Researcher: The target is the copper chaperone CopZ from Bacillota: MAEVTLQVEGMSCNHCKMSVERALKNLDGVTAATVDLGARTAHVTYDSSRVDIEAMKKAISDAGYEVK

The starting design is an 86-residue minibinder: SDVEEVKDPDELHKKAKKIVESKDKDKMSAFAEKNEKNLPPRVVNALVMYGEVPPDELAKFVKKNIKKADDKAAEVLKALLKIVES

This is the structural model for those sequences.
Amino acid sequence: MAEVTLQVEGMSCNHCKMSVERALKNLDGVTAATVDLGARTAHVTYDSSRVDIEAMKKAISDAGYEVK
Amino acid sequence: SDVEEVKDPDELHKKAKKIVESKDKDKMSAFAEKNEKNLPPRVVNALVMYGEVPPDELAKFVKKNIKKADDKAAEVLKALLKIVES
Repeated sequence: MAEVTLQVEGMSCNHCKMSVERALKNLDGVTAATVDLGARTAHVTYDSSRVDIEAMKKAISDAGYEVK
Repeated sequence: SDVEEVKDPDELHKKAKKIVESKDKDKMSAFAEKNEKNLPPRVVNALVMYGEVPPDELAKFVKKNIKKADDKAAEVLKALLKIVES
């Protein structure tokens, strides 16, 4: 299992946090996703053989947010 | 009138727009959940946010996402913006 912390812009509320966590958890290979609204980060635990960081960025972008 | 799964992309976005124009948050969230697999995630999130977050917060989200959305999704988002800013 690998871990990454992504900087996510546009998250302003608890619903935004839940939406980003849901978008990441829906990816095949993501086992955990935790957003910290104060830090504007998403901490992701994932199987690097099943999902890559570009897929995570796309999922967040498609949900309406932006990874820096 | 009934919240249902809509498989035709054109009808899906037309129905979403009508649901938005009804200003009924329960219909919006039910429609988004029923059609989650066929709606763009940014549209799903916007529909669920109606009535759950302050209007200015939804307006900010929608304004940013209209520019990223395809034409059909943008139509739904513009309808949302109209009702939260009116």

Where do they meet?

Modeller: The site spans the target's Ser12, Cys13, His15 and Arg22, and its stretch from Ser61 to Glu66. The binder meets it mainly with helices 3 and 4. The structures and binding effects I describe, however believable, are computed rather than measured. Each round edits the incumbent, the best design so far.

Researcher: Binder Glu36, in helix 2, forms a salt bridge with target Arg22. Can I order methionine in place of Glu36 without losing binding?

Modeller: Yes, binding is predicted to hold steady, and the starting design stays the incumbent. Met36 rests against target Arg22, and binder Val53 settles against target Cys13. This packing may offset the lost charge pair.

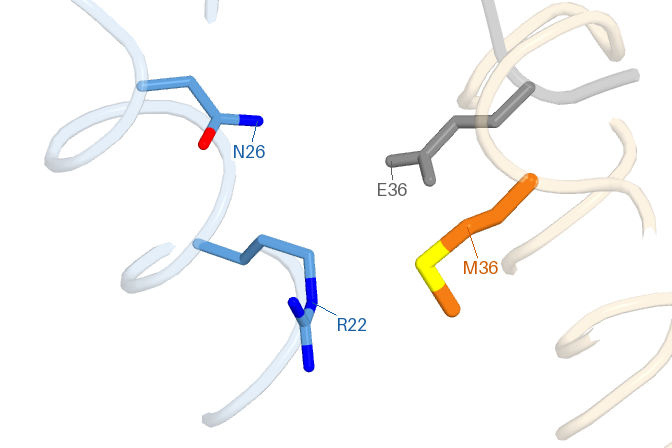
Methionine in place of Glu36 near target Arg22 and Asn26, with the old side chain gray, the new one orange and target residues blue. Throughout, dashed lines are the polar contacts of just the one model drawn; the text follows the consensus of the predictions, so the two can differ.

Researcher: Binder Val48, in helix 3, lies against target His15, while Val53, in a binder loop, grazes target Cys13 and His15. Should isoleucine in place of Val48 with serine in place of Val53 be avoided?

Modeller: No, the pair greatly boosts predicted binding and is carried forward. Ile48 keeps the His15 contact, and Ser53 hydrogen-bonds to target Ser12, taking over from binder Glu57. Binder Glu52 now meets target Cys13 and bonds to the His15 backbone, while binder Asn45 also leans on that histidine. A small polar loop residue may let the binder seat better, though this round cannot divide the credit.

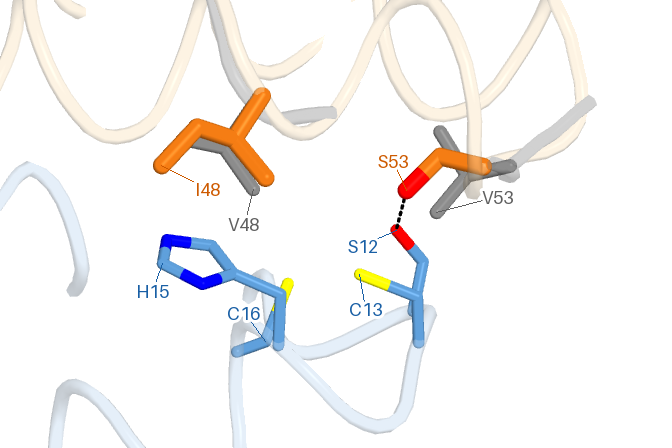
Isoleucine in place of Val48 and serine in place of Val53 near target Ser12, Cys13, His15 and Cys16, with the old binder overlaid on the new pose.

Researcher: Binder Val62, in helix 4, has no lasting target contact. Does binding get worse or better with leucine in place of Val62?

Modeller: Most likely neither, by the predictions, so the incumbent stays. Leu62 also makes no stable contact, and the extra bulk seems tolerated.

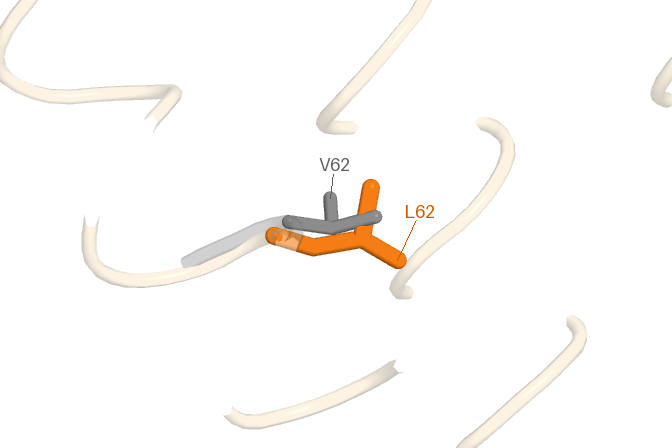
Leucine in place of Val62, with no target residue close enough to show.

Researcher: In binder helix 4, Glu57 touches target Ser12, and Phe61 covers target Gly64 and Tyr65. Explain what asparagine in place of Glu57 with leucine in place of Phe61 does.

Modeller: It severely impairs modelled binding. Both new side chains only skim the target. Binder Arg42 gains a salt bridge to target Asp62, and binder Asn45 and Met49 reach target Tyr65, but Asn45 stops leaning on target His15 and binder Glu52 loses both contacts. The interface appears to shift, and either edit could be responsible.

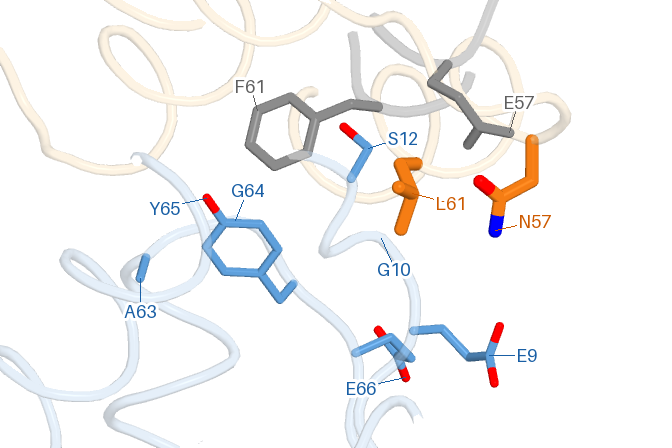
Asparagine in place of Glu57 and leucine in place of Phe61, near target Glu9, Gly10, Ser12, Gly64 and Tyr65.

Researcher: Binder Glu36 pairs with target Arg22, and binder Asn45, in helix 3, hydrogen-bonds to target His15, Ser19 and the Ala63 backbone. Can I safely order serine in place of Glu36 with glutamine in place of Asn45?

Modeller: No, binding is expected to drop sharply. The binder cannot be placed reliably, so its new contacts are unknown. Glutamine's extra carbon might push the amide past its partners, but the serine could contribute too.

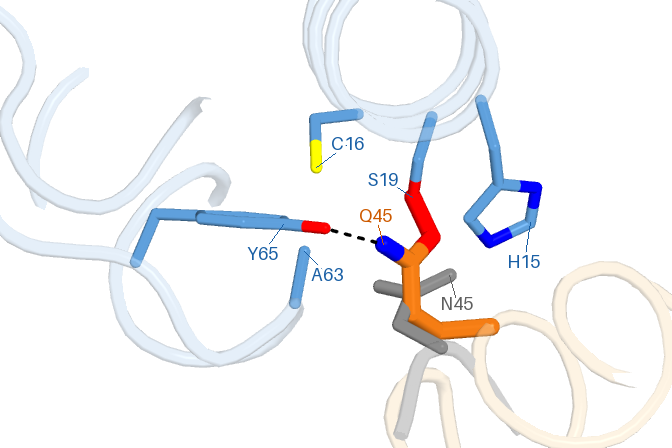
Glutamine in place of Asn45, shown with target His15, Ser19 and Ala63.

Researcher: Binder Ser53 hydrogen-bonds to target Ser12. Should threonine in place of Ser53 be avoided?

Modeller: Yes, predicted binding drops steeply. Thr53 only brushes target Ser12 and Cys13, and binder Glu52 loses hold of target Cys13 and His15. The hydroxyl remains, so the added methyl probably spoils a close fit.

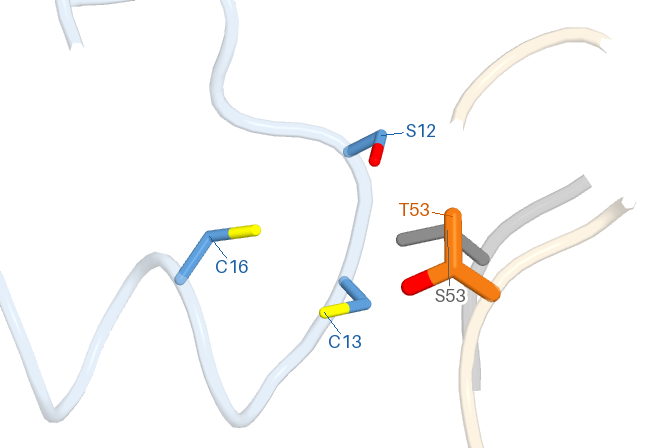
Threonine in place of Ser53, near target Ser12, Cys13 and Cys16.

Researcher: Binder Met49, in helix 3, rests on target Cys16. Is binding worse or better with tryptophan in place of Met49?

Modeller: Much worse, the predictions suggest. Trp49 touches target Cys13, His15 and Cys16, and binder Pro41 and Arg42 gain packing. However, binder Asn45 lets go of target His15, and binder Glu52 of target Cys13. The large, rigid ring seems to win contacts at its neighbours' expense.

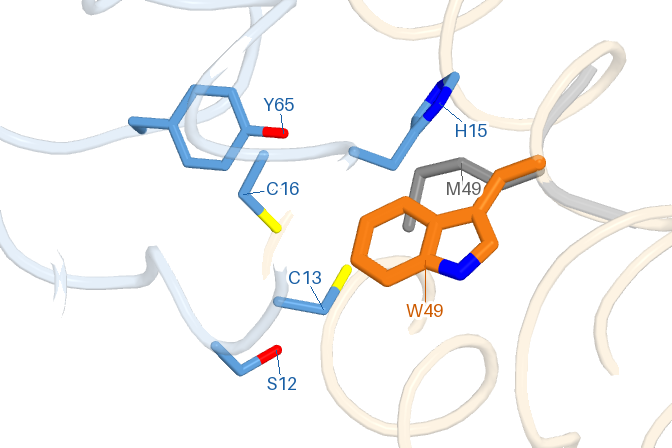
Tryptophan in place of Met49 near target Cys13, His15 and Cys16, with the old binder overlaid on the new pose.

Researcher: Explain what tyrosine in place of Ser53, the binder's hydrogen-bond partner for target Ser12, does to binding.

Modeller: It badly impairs computed binding. Tyr53 lies against target Cys13 and Cys16, while binder Met49 loses that Cys16 contact and binder Glu52 loses both of its own. The ring probably takes space those residues need.

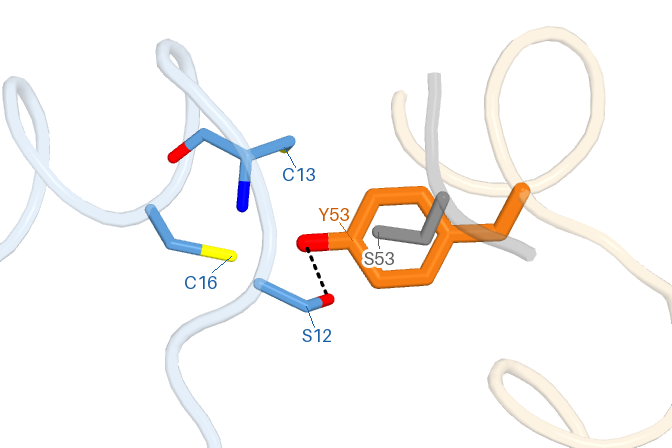
Tyrosine in place of Ser53, near target Ser12, Cys13 and Cys16.

Researcher: Binder Pro41, in helix 3, grazes target Asp62 and Ala63, and binder Phe61 covers target Gly64 and Tyr65. Can I order asparagine in place of Pro41 with histidine in place of Phe61 without worry?

Modeller: No, binding is predicted to drop. Both positions keep their partners, and binder Met49 adds target Tyr65, so the contacts don't explain the loss. Histidine's smaller, more polar ring may suit that patch less well, but neither edit is isolated.

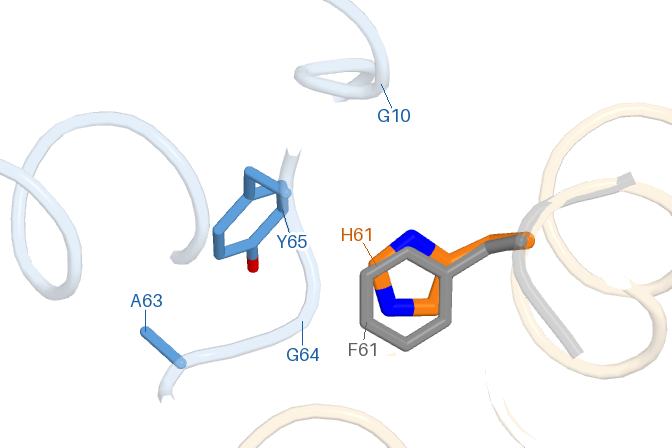
Histidine in place of Phe61, near target Gly64 and Tyr65.

Researcher: Binder Ser29, in helix 2, makes no consistent target contact. Should alanine in place of Ser29 be avoided?

Modeller: No, it boosts predicted binding and joins the incumbent. Ala29 makes no consistent contact either. Alanine favors helices, so it may steady the binder's fold.

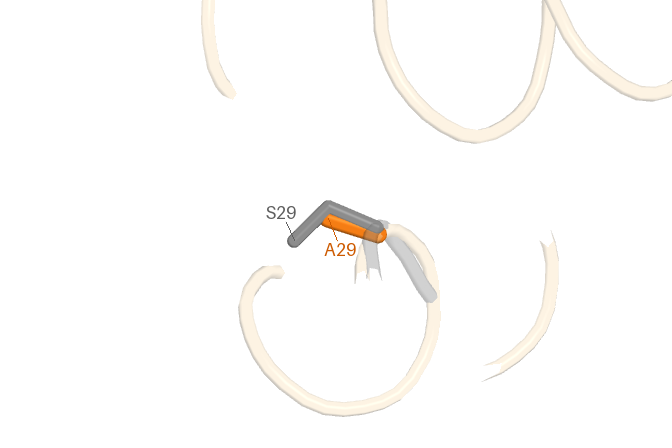
Alanine in place of Ser29, with no target residue nearby.

Researcher: Binder Asp71, in helix 5, also lacks a stable target contact. Is binding worse or better with lysine in place of Asp71?

Modeller: Worse, going by the predictions. Lys71 gains no target partner, so contacts offer no explanation. Reversing the charge might disturb the binder's own electrostatics.

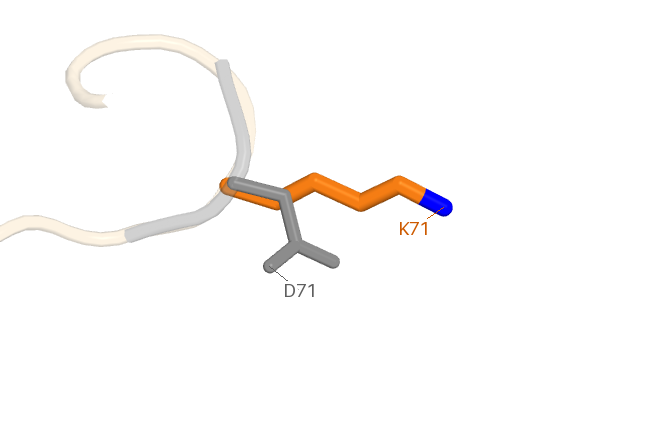
Lysine in place of Asp71, with no target residue nearby.

Researcher: Binder Glu36 pairs with target Arg22, and binder Phe61 sits on target Gly64 and Tyr65. Explain what aspartate in place of Glu36 with glutamine in place of Phe61 does.

Modeller: It greatly impairs modelled binding. Asp36 loses the salt bridge, presumably for lack of reach. Gln61 bonds to the target's Gly64 backbone and still touches Tyr65, but offers no broad aromatic face. Either loss, or both, could matter.

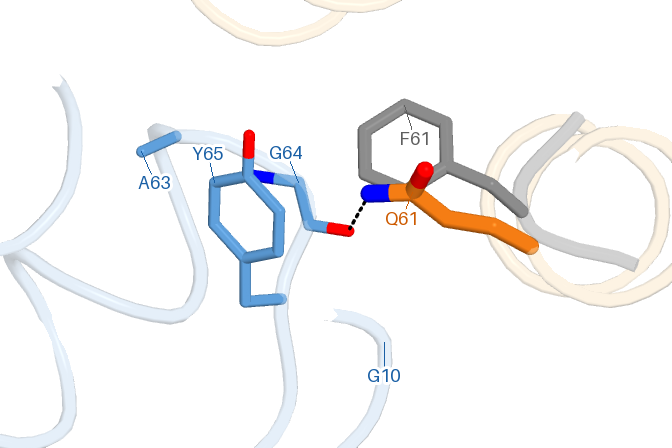
Glutamine in place of Phe61, near target Gly64 and Tyr65.

Researcher: Binder Glu52, in helix 3, touches target Cys13 and bonds to the His15 backbone. Can I order leucine in place of Glu52 and keep binding?

Modeller: No, expected binding falls. Leu52 still touches target Cys13, but its side chain cannot accept a hydrogen bond, which likely accounts for the drop.

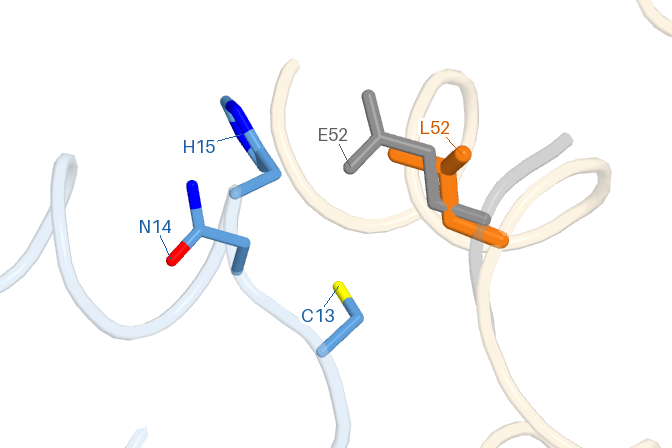
Leucine in place of Glu52, near target Cys13, Asn14 and His15.

Researcher: Binder Ser53 bonds to target Ser12. Should valine in place of Ser53, restoring the starting residue, be avoided?

Modeller: Yes, predicted binding falls a long way. Val53 rests on target Cys13, and both contacts of binder Glu52 vanish. Since binder Ile48 is still present, this suggests serine supplies much of the earlier pair's gain.

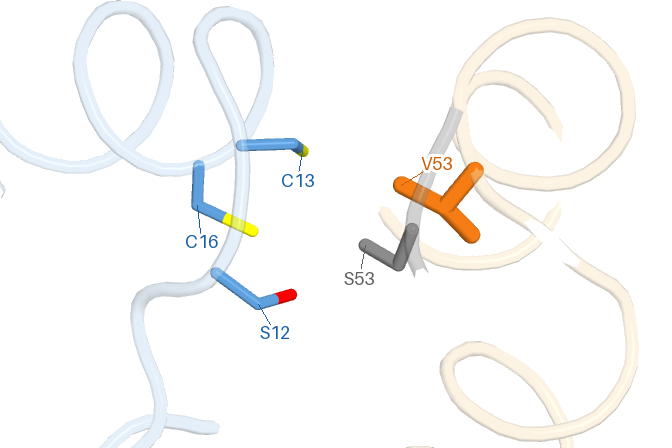
Valine in place of Ser53, near target Ser12, Cys13 and Cys16.

Researcher: The binder's His13, in helix 1, has no lasting target contact. Does binding get worse or better with phenylalanine in place of His13?

Modeller: Better, according to the predictions, and the edit is carried forward. Phe13 has no lasting contact either, so the benefit looks indirect, perhaps through firmer hydrophobic packing within the binder.

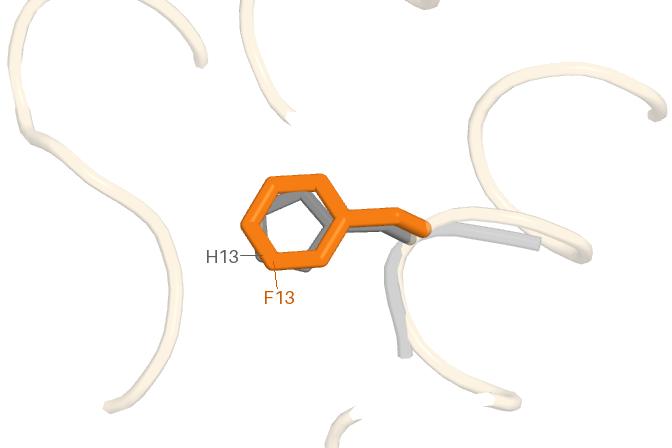
Phenylalanine in place of binder His13, with no target residue nearby.

Researcher: Explain what asparagine in place of Ser53 does, given that binder serine's bond to target Ser12.

Modeller: It strongly impairs computed binding. Asn53 keeps the bond and touches target Cys13, yet binder Glu52 again loses both contacts. The bond alone is apparently insufficient, and the side chain probably has to be small too.

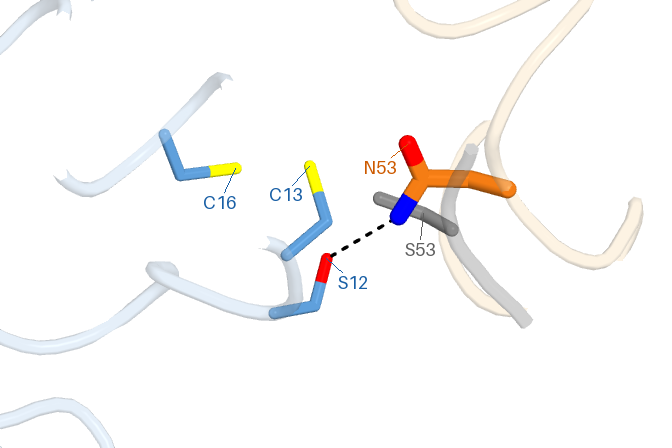
Asparagine in place of Ser53, near target Ser12, Cys13 and Cys16.

Researcher: Binder Phe61 lies over target Gly64 and Tyr65. Is binding worse or better with asparagine in place of Phe61?

Modeller: Worse, as modelled. Asn61 bonds to the target's Gly64 backbone but gives up the ring's packing. Binder Arg42 gains a salt bridge with target Asp62, and binder Met49 reaches target Tyr65. This lone edit suggests that the phenyl ring is worth more than those additions.

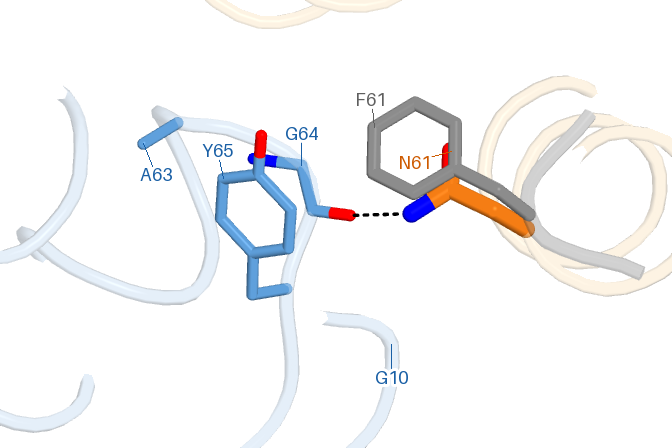
Asparagine in place of Phe61, near target Gly64 and Tyr65.

Researcher: Which design comes out best overall?

Modeller: The best is this incumbent: SDVEEVKDPDELFKKAKKIVESKDKDKMAAFAEKNEKNLPPRVVNALIMYGESPPDELAKFVKKNIKKADDKAAEVLKALLKIVES

It carries phenylalanine in place of His13, alanine in place of Ser29, isoleucine in place of Val48 and serine in place of Val53. It is predicted to bind far better than the start, with a confidently modelled interface.

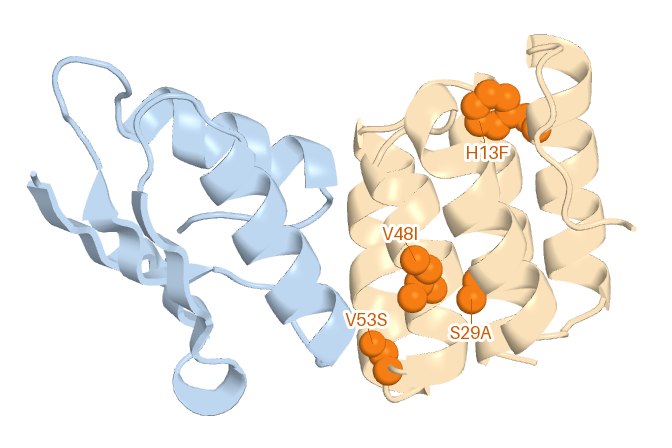
The final complex, with the target pale blue, the binder pale orange and side chains that differ from the start as orange spheres.

Researcher: So what does this target want from a binder?

Modeller: The predictions favor a close fit around target Ser12 to Cys16. On the binder, that means a small hydroxyl side chain at 53, a hydrogen-bond acceptor such as glutamate at 52, an aliphatic residue at 48 and flexible methionine at 49. They also favor phenylalanine at binder position 61, over target Gly64 and Tyr65. Binder Asn45 links target His15, Ser19 and Ala63 and looks worth keeping, though it is never edited alone.

Binder Arg42 and Asn65 bond to the target's backbone, and binder Lys64 pairs with target Glu66, but all three are untested. Binder position 36 accepts glutamate or methionine, both long enough to reach target Arg22. Away from the interface, binder Phe13 and Ala29 are favored, and Lys71 is not.

The predictions argue against anything larger than serine at 53, tryptophan at 49, leucine at 52 and a small polar residue at 61. Extra contacts do not appear to pay when they displace those of binder Asn45 and Glu52.